# Designing a nanobody against a Pedobacter DUF4142 protein

The starting design is a nanobody that rests its framework and CDR loops against a mostly helical patch of a DUF4142 domain-containing protein from an unclassified Pedobacter.

Starting nanobody: QVQLVETGGGLVQPGGSLRLSCTASGFISSNGAMTWYRQAPGKQRELVAVIRVDNGKINYTDSVRGRFTISRDNTKNMVYLQMNSLKPEDTAVYYCNVASSSSWGQGTQVTVSS

Target: MITSENFYDMTVPEHNYQQLLNEELFKINADPRFPILAKKRVEFSKKYILELNTLLGISGPASSIAISDENHERLVELKKLTGDSFKKELVRLTVESDQQFVGFHVNAISSEGAKDLALREWARQKLPMLTENLSEIQTLH

Backbone model:
Amino acid sequence: MITSENFYDMTVPEHNYQQLLNEELFKINADPRFPILAKKRVEFSKKYILELNTLLGISGPASSIAISDENHERLVELKKLTGDSFKKELVRLTVESDQQFVGFHVNAISSEGAKDLALREWARQKLPMLTENLSEIQTLH
Amino acid sequence: QVQLVETGGGLVQPGGSLRLSCTASGFISSNGAMTWYRQAPGKQRELVAVIRVDNGKINYTDSVRGRFTISRDNTKNMVYLQMNSLKPEDTAVYYCNVASSSSWGQGTQVTVSS
């Protein structure tokens, strides 16, 4: 069983990493699909974190929570790339993060998932859009 | 299985008030919460307010804090949402949920229009 604190500690660092990836997606102006999807992802992410904090009774900025060391290293390596190589790697990293994030929510709604039943149902409500976001980013090659 | 029935929606002018009610039939887990969500046209369903079953703690999303009040009647398995100072952006279908249920009611339409 997963505590609300464990869920928060797993998801918020990844959420913050996704925000950094979304900022990079927004900058890819040569293909308008990128900024359009980035905007949709940012709008969802803002509501996501506000609702999570409301549900758990947490105050304070989620943005202050550090991303993982592994994701920081991935960003460092990404920024060494340019052109098509940068774009392909950015999409790859975004897909991998979305896959992991979907996995966090699938696990939370399972019978061995979140102990907090309100959190479990909330995660169930978020899963369709998380899955849609993943599907959409996968269409960018 | 829990059945949920929302009532009390309607058409009001900006600045008006409505009181929503939710009747839940069935068992409500002590590990759960009673919640209100809303869904505006073309938008995802979003959490509005929560009251915890075990300790009664209440939280609101920022957009409704100070205007909406969630409460419950444990003896009747009812949850309420008092909505004051209504704004056009509060227009939505409002749904209640009790945390042990993956079932949802039909919701109740709230329309705030001048």

All structures and binding effects here are computational predictions, not measurements. Numbering is sequential along each chain rather than by an antibody scheme.

In the binder's framework, L47 lies against target E51, T54 and L55, Y37 meets target W122, and E46 forms a salt bridge with target K47. In CDR2, R52 pairs with target D116 and hydrogen-bonds to the backbone of target L55. In CDR3, A99 sits against target L117 and A118.

Each variant is compared with the baseline, the best design so far.

## 1. S102T

Q: What does S102T, which adds a methyl group in CDR3, do?

A: Predicted binding is essentially unchanged, so S102 stays. Serine rests against target R124, while the variant makes a backbone hydrogen bond there. Elsewhere, binder V50 gains contact with target L55 and binder E46 loses its salt bridge, changes that may offset each other.

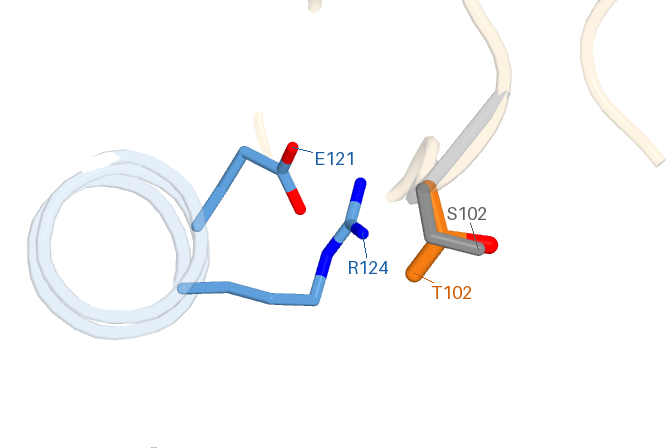
S102T beside target E121 and R124, with the old side chain gray, the new one orange and target residues blue. The close-ups each come from a single predicted structure, whose polar contacts are dashed; the text follows the consensus of the predictions, so the two can differ.

## 2. S101K

Q: How does a positive charge in CDR3, from S101K, fare?

A: Predicted affinity holds about level, and the baseline stands. Both serine and lysine only graze target E121, so the new charge finds no salt bridge.

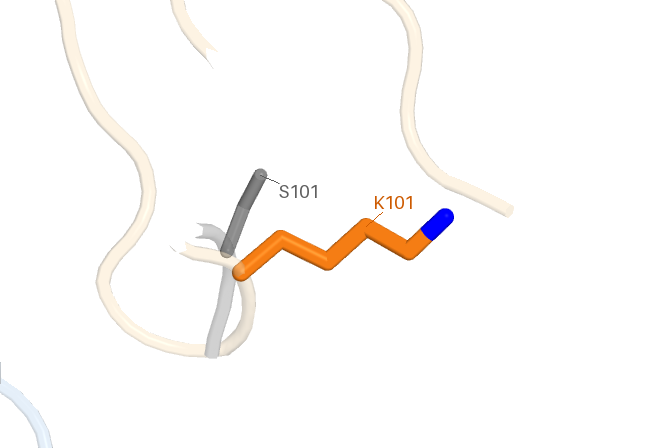
S101K, with no target residue near enough to draw.

## 3. A99S

Q: What follows when A99S adds a hydroxyl in CDR3?

A: Predicted binding is weaker, and the substitution is dropped. Serine touches target L117 and A118 just as alanine does. It probably pays a price for placing a polar group against nonpolar side chains without gaining a hydrogen bond.

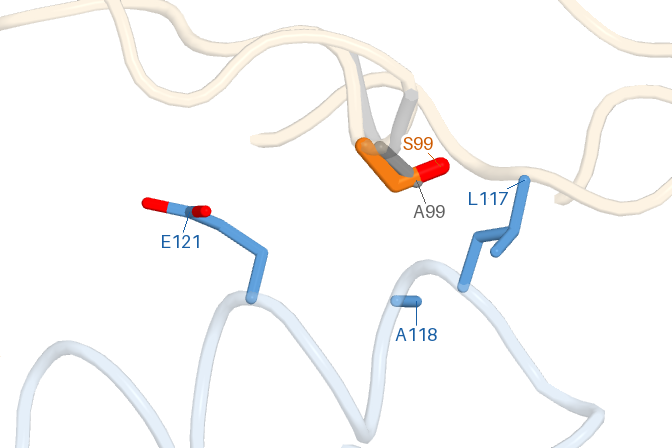
A99S with target L117, A118 and E121.

## 4. A99I

Q: What about a larger, branched hydrocarbon at the same position, A99I?

A: Predicted affinity rises sharply, and this variant becomes the baseline. Where alanine meets target L117 and A118, isoleucine meets A118 and W122, plausibly filling a hydrophobic space.

The pose also shifts. Binder V50, R52 and N59 gain contacts with target L55, A118 and G57, respectively. Binder Q44 leaves target M129, and binder E46 loses both its salt bridge to target K47 and its proximity to the like-charged E51. The benefit may partly reflect this rearrangement.

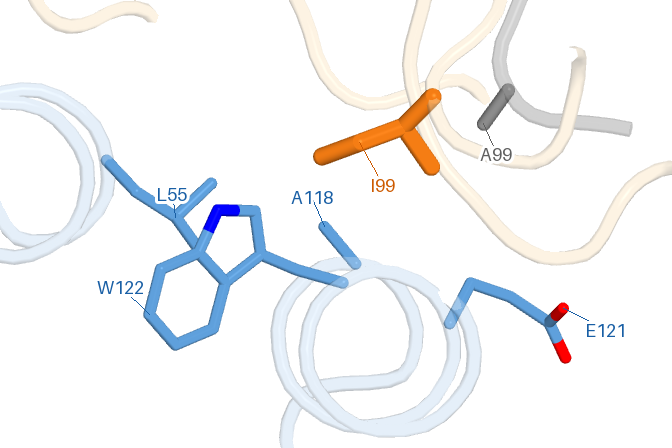
A99I with target L55, A118, E121 and W122, the old binder laid onto the new pose.

## 5. I99Y

Q: How does this position respond to an aromatic ring, I99Y?

A: The variant is predicted to bind far more weakly, so I99 stays. Tyrosine retains target A118 and W122, adds L55 and E121, and makes a backbone hydrogen bond to Q125. However, binder T61 loses target T54, and binder R65 loses its hydrogen bond to target S59. The bulky ring may lever the framework away.

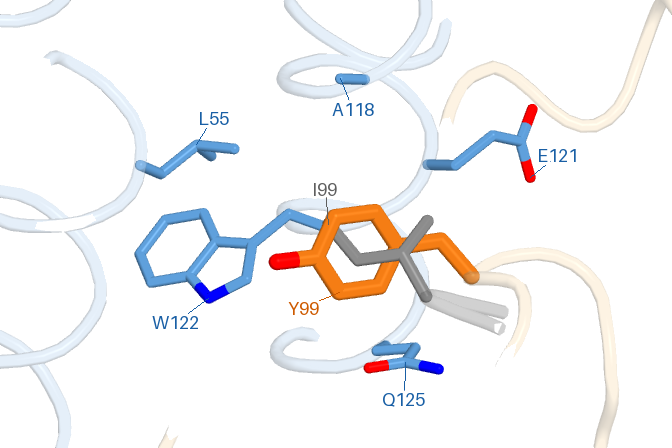
I99Y among target L55, A118, E121, W122 and Q125.

## 6. N59W

Q: What is the effect of N59W in CDR2?

A: Predicted binding is greatly reduced, and N59 is kept. Asparagine fits against target L55 and G57, where a helix gives way to a loop. With tryptophan, no reliable binding pose emerges, perhaps because the ring is too large for this spot.

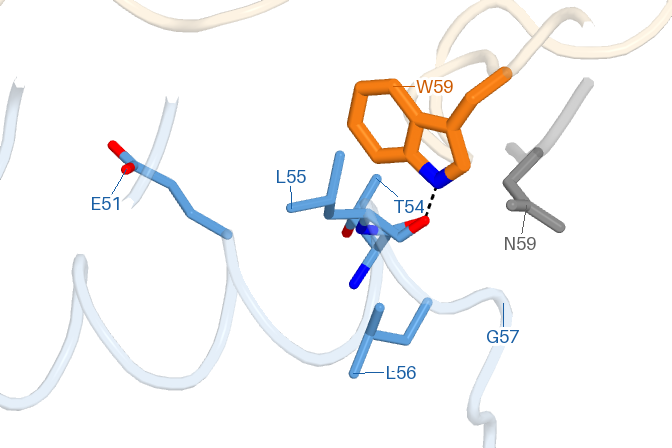
N59W with target E51, T54, L55, L56 and G57.

## 7. S101H

Q: What happens when S101H puts an imidazole ring in CDR3?

A: The calculation strongly disfavors it, leaving the baseline in place. Serine only brushes target Q125, yet the histidine variant cannot be placed with confidence. The contacts do not explain this, especially as lysine is tolerated here in the starting design.

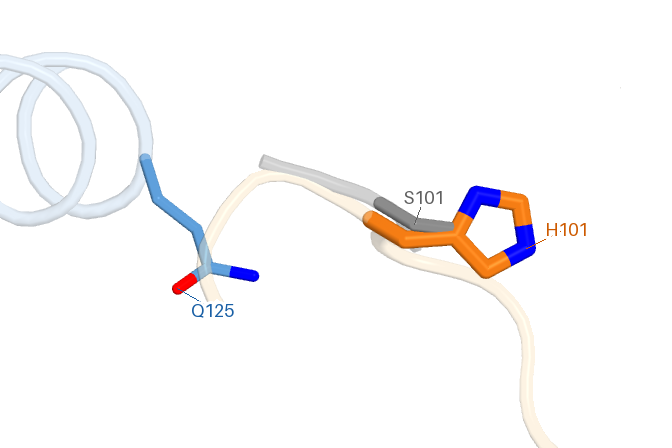
S101H near target Q125.

## 8. G32D

Q: How does G32D, which gives a CDR1 glycine an acidic side chain, perform?

A: Predicted binding is stronger, and G32D joins A99I in the baseline. Glycine lightly touches target L117 and A118, and aspartate only skims E121. Binder S100, however, gains packing against target E121. The effect may be indirect, with a less flexible CDR1 helping to position CDR3.

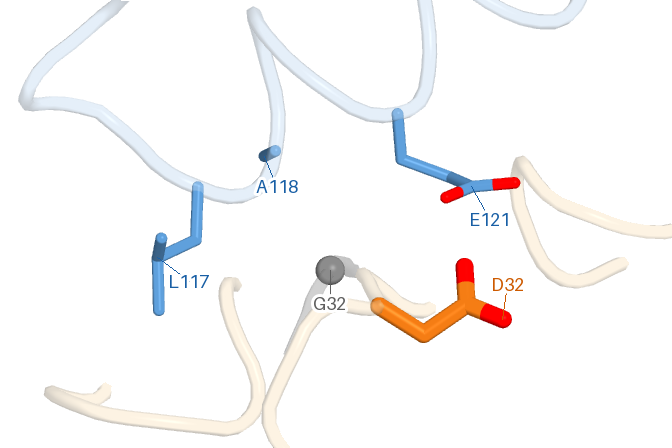
G32D with target L117, A118 and E121.

## 9. D54E

Q: What does lengthening an acidic CDR2 side chain through D54E do?

A: Predicted binding stays about the same, and D54 remains. Aspartate lies against target L117, whereas glutamate hardly reaches it, suggesting that this contact contributes little.

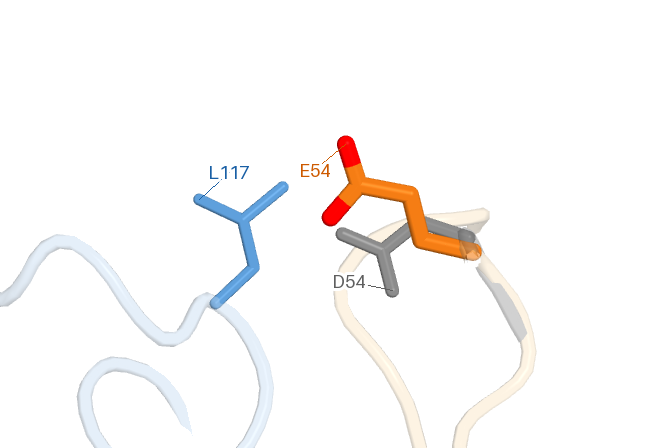
D54E beside target L117.

## 10. V50F

Q: How does V50F, a larger hydrophobic residue in CDR2, fare?

A: Predicted affinity falls steeply, so V50 is retained. Valine nestles against target L55, while the phenylalanine variant has no dependable pose. The space probably suits a small nonpolar group and cannot hold a ring.

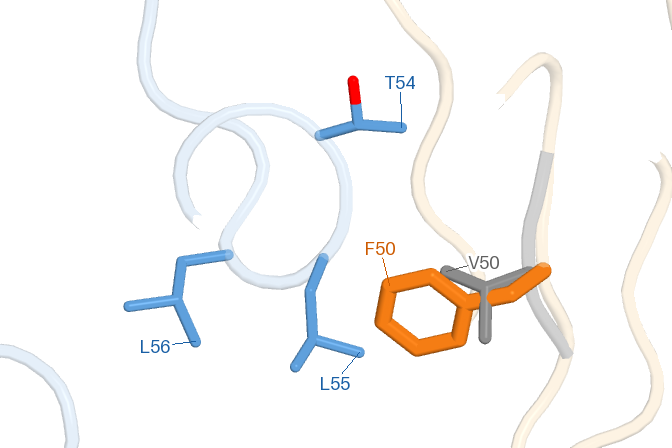
V50F laid onto the earlier design's pose, with target T54, L55 and L56.

## 11. I99V

Q: What comes of removing one carbon in CDR3 with I99V?

A: Predicted binding is much weaker, and isoleucine stays. In the current baseline, I99 contacts target A118, E121 and W122. Valine keeps the last two but loses A118, which suggests that isoleucine's extra reach matters for spanning the patch.

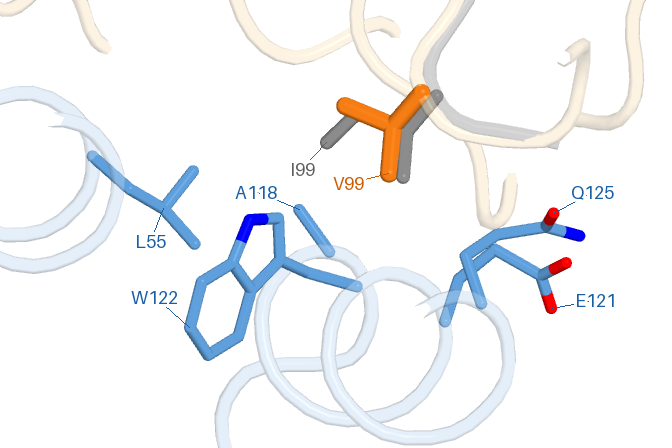
I99V among target L55, A118, E121, W122 and Q125.

## 12. N59Y

Q: What does N59Y, a ring bearing a hydroxyl, do in CDR2?

A: This variant is heavily disfavored by the calculation and is set aside. Asparagine's contacts with target L55 and G57 give way to an uncertain pose. As with tryptophan, excess bulk is a reasonable explanation.

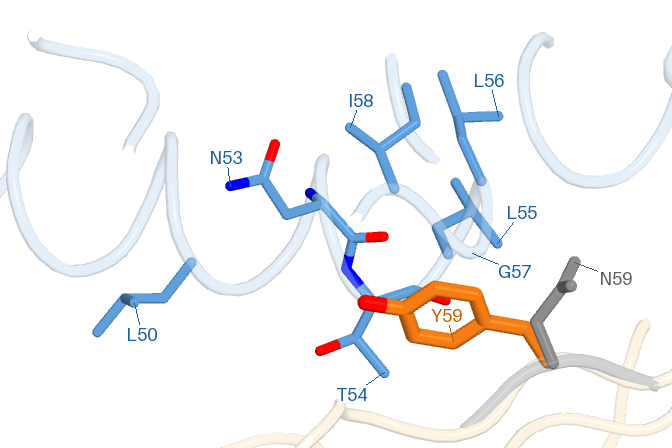
N59Y laid onto the earlier design's pose, with nearby target residues including T54, L55 and G57.

## 13. S100D

Q: How does a negative charge in CDR3, from S100D, affect binding?

A: Predicted affinity drops a long way, so S100 remains. Serine sits against target E121 and makes a backbone hydrogen bond to target Q125. The aspartate variant lacks a trustworthy pose, possibly because its carboxylate repels E121.

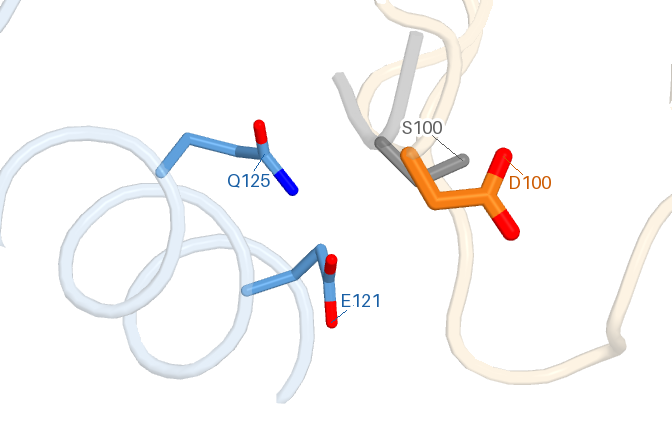
S100D laid onto the earlier design's pose, with target E121 and Q125.

## 14. R52Y

Q: What results when R52Y trades a CDR2 charge for an aromatic ring?

A: Predicted binding is sharply reduced, and R52 is kept. Arginine forms a salt bridge with target D116, hydrogen-bonds to the L55 backbone and touches A118. The tyrosine variant has no convincing placement, probably because a neutral, rigid ring cannot reproduce that network.

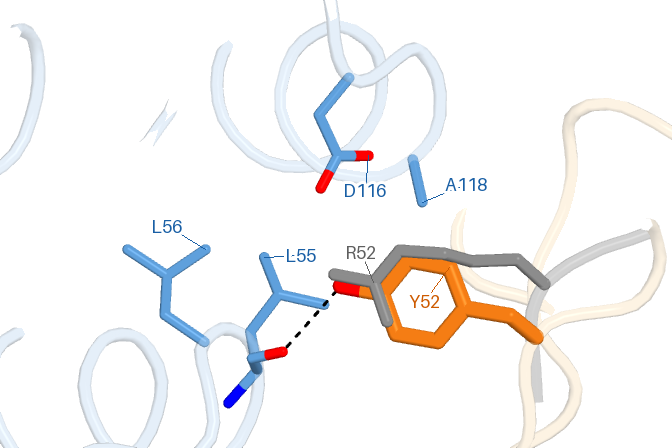
R52Y with target L55, L56, D116 and A118.

## 15. I99K

Q: What happens when I99K places a positive CDR3 side chain near target E121?

A: The variant is predicted to bind much more weakly and is not carried forward. Isoleucine packs against target A118, E121 and W122, whereas lysine yields no reliable pose. Burying a charge likely costs more than any attraction to E121 returns.

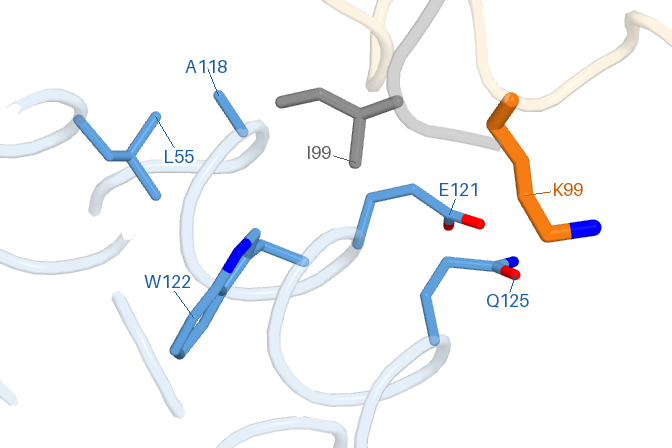
I99K laid onto the earlier design's pose, with target L55, A118, E121, W122 and Q125.

## 16. M34P

Q: What is the effect of M34P in CDR1?

A: Predicted binding is far weaker, so M34 stays. Neither residue makes steady contact with the target, so the contacts offer no explanation. This methionine usually points into a nanobody's core, and proline may distort the strand supporting the loops.

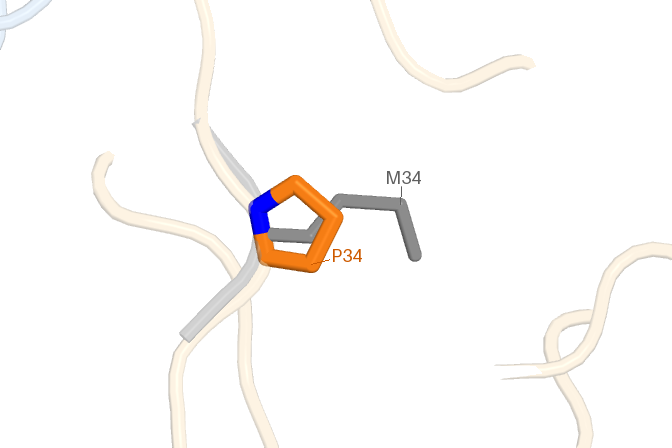
M34P, with no target residue near enough to draw.

## The resulting design and what the target wants

The best design carries A99I and G32D. It is predicted to bind far more tightly than the start, with a confidently modelled interface.

Final nanobody: QVQLVETGGGLVQPGGSLRLSCTASGFISSNDAMTWYRQAPGKQRELVAVIRVDNGKINYTDSVRGRFTISRDNTKNMVYLQMNSLKPEDTAVYYCNVISSSSWGQGTQVTVSS

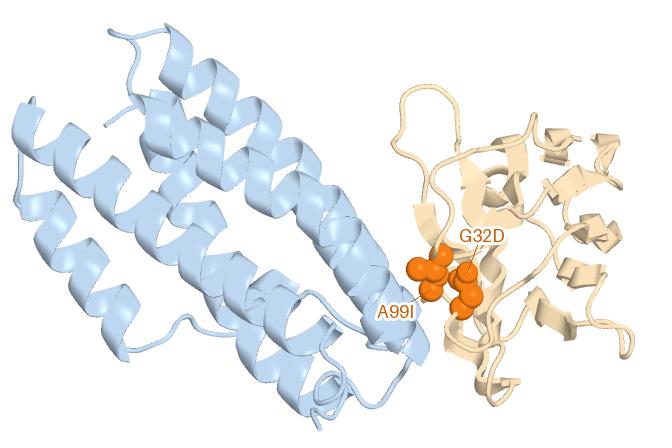
The whole final complex, with the target pale blue, the binder pale orange and the G32D and A99I side chains as orange spheres.

The predictions favor a medium-sized hydrophobic side chain at binder position 99, against target A118, E121 and W122. Isoleucine does best of those tried, ahead of smaller, polar, charged and aromatic alternatives. Beside it, they favor neutral S100 over aspartate against target E121, while D32 appears to help indirectly.

In CDR2, the favored design keeps R52 to link target D116 with the L55 backbone, and compact V50 and N59 around target L55. Its framework completes the interface, with L47 on target E51 and T54, T61 hydrogen-bonded to target T54, and D62 and R65 hydrogen-bonded to target S59.

The calculations argue against aromatic rings at binder positions 50, 52, 59 and 99, an acid at 100, histidine at 101 and proline at 34. Overall, they favor side chains that match the size and chemistry of their site over ones that simply add bulk.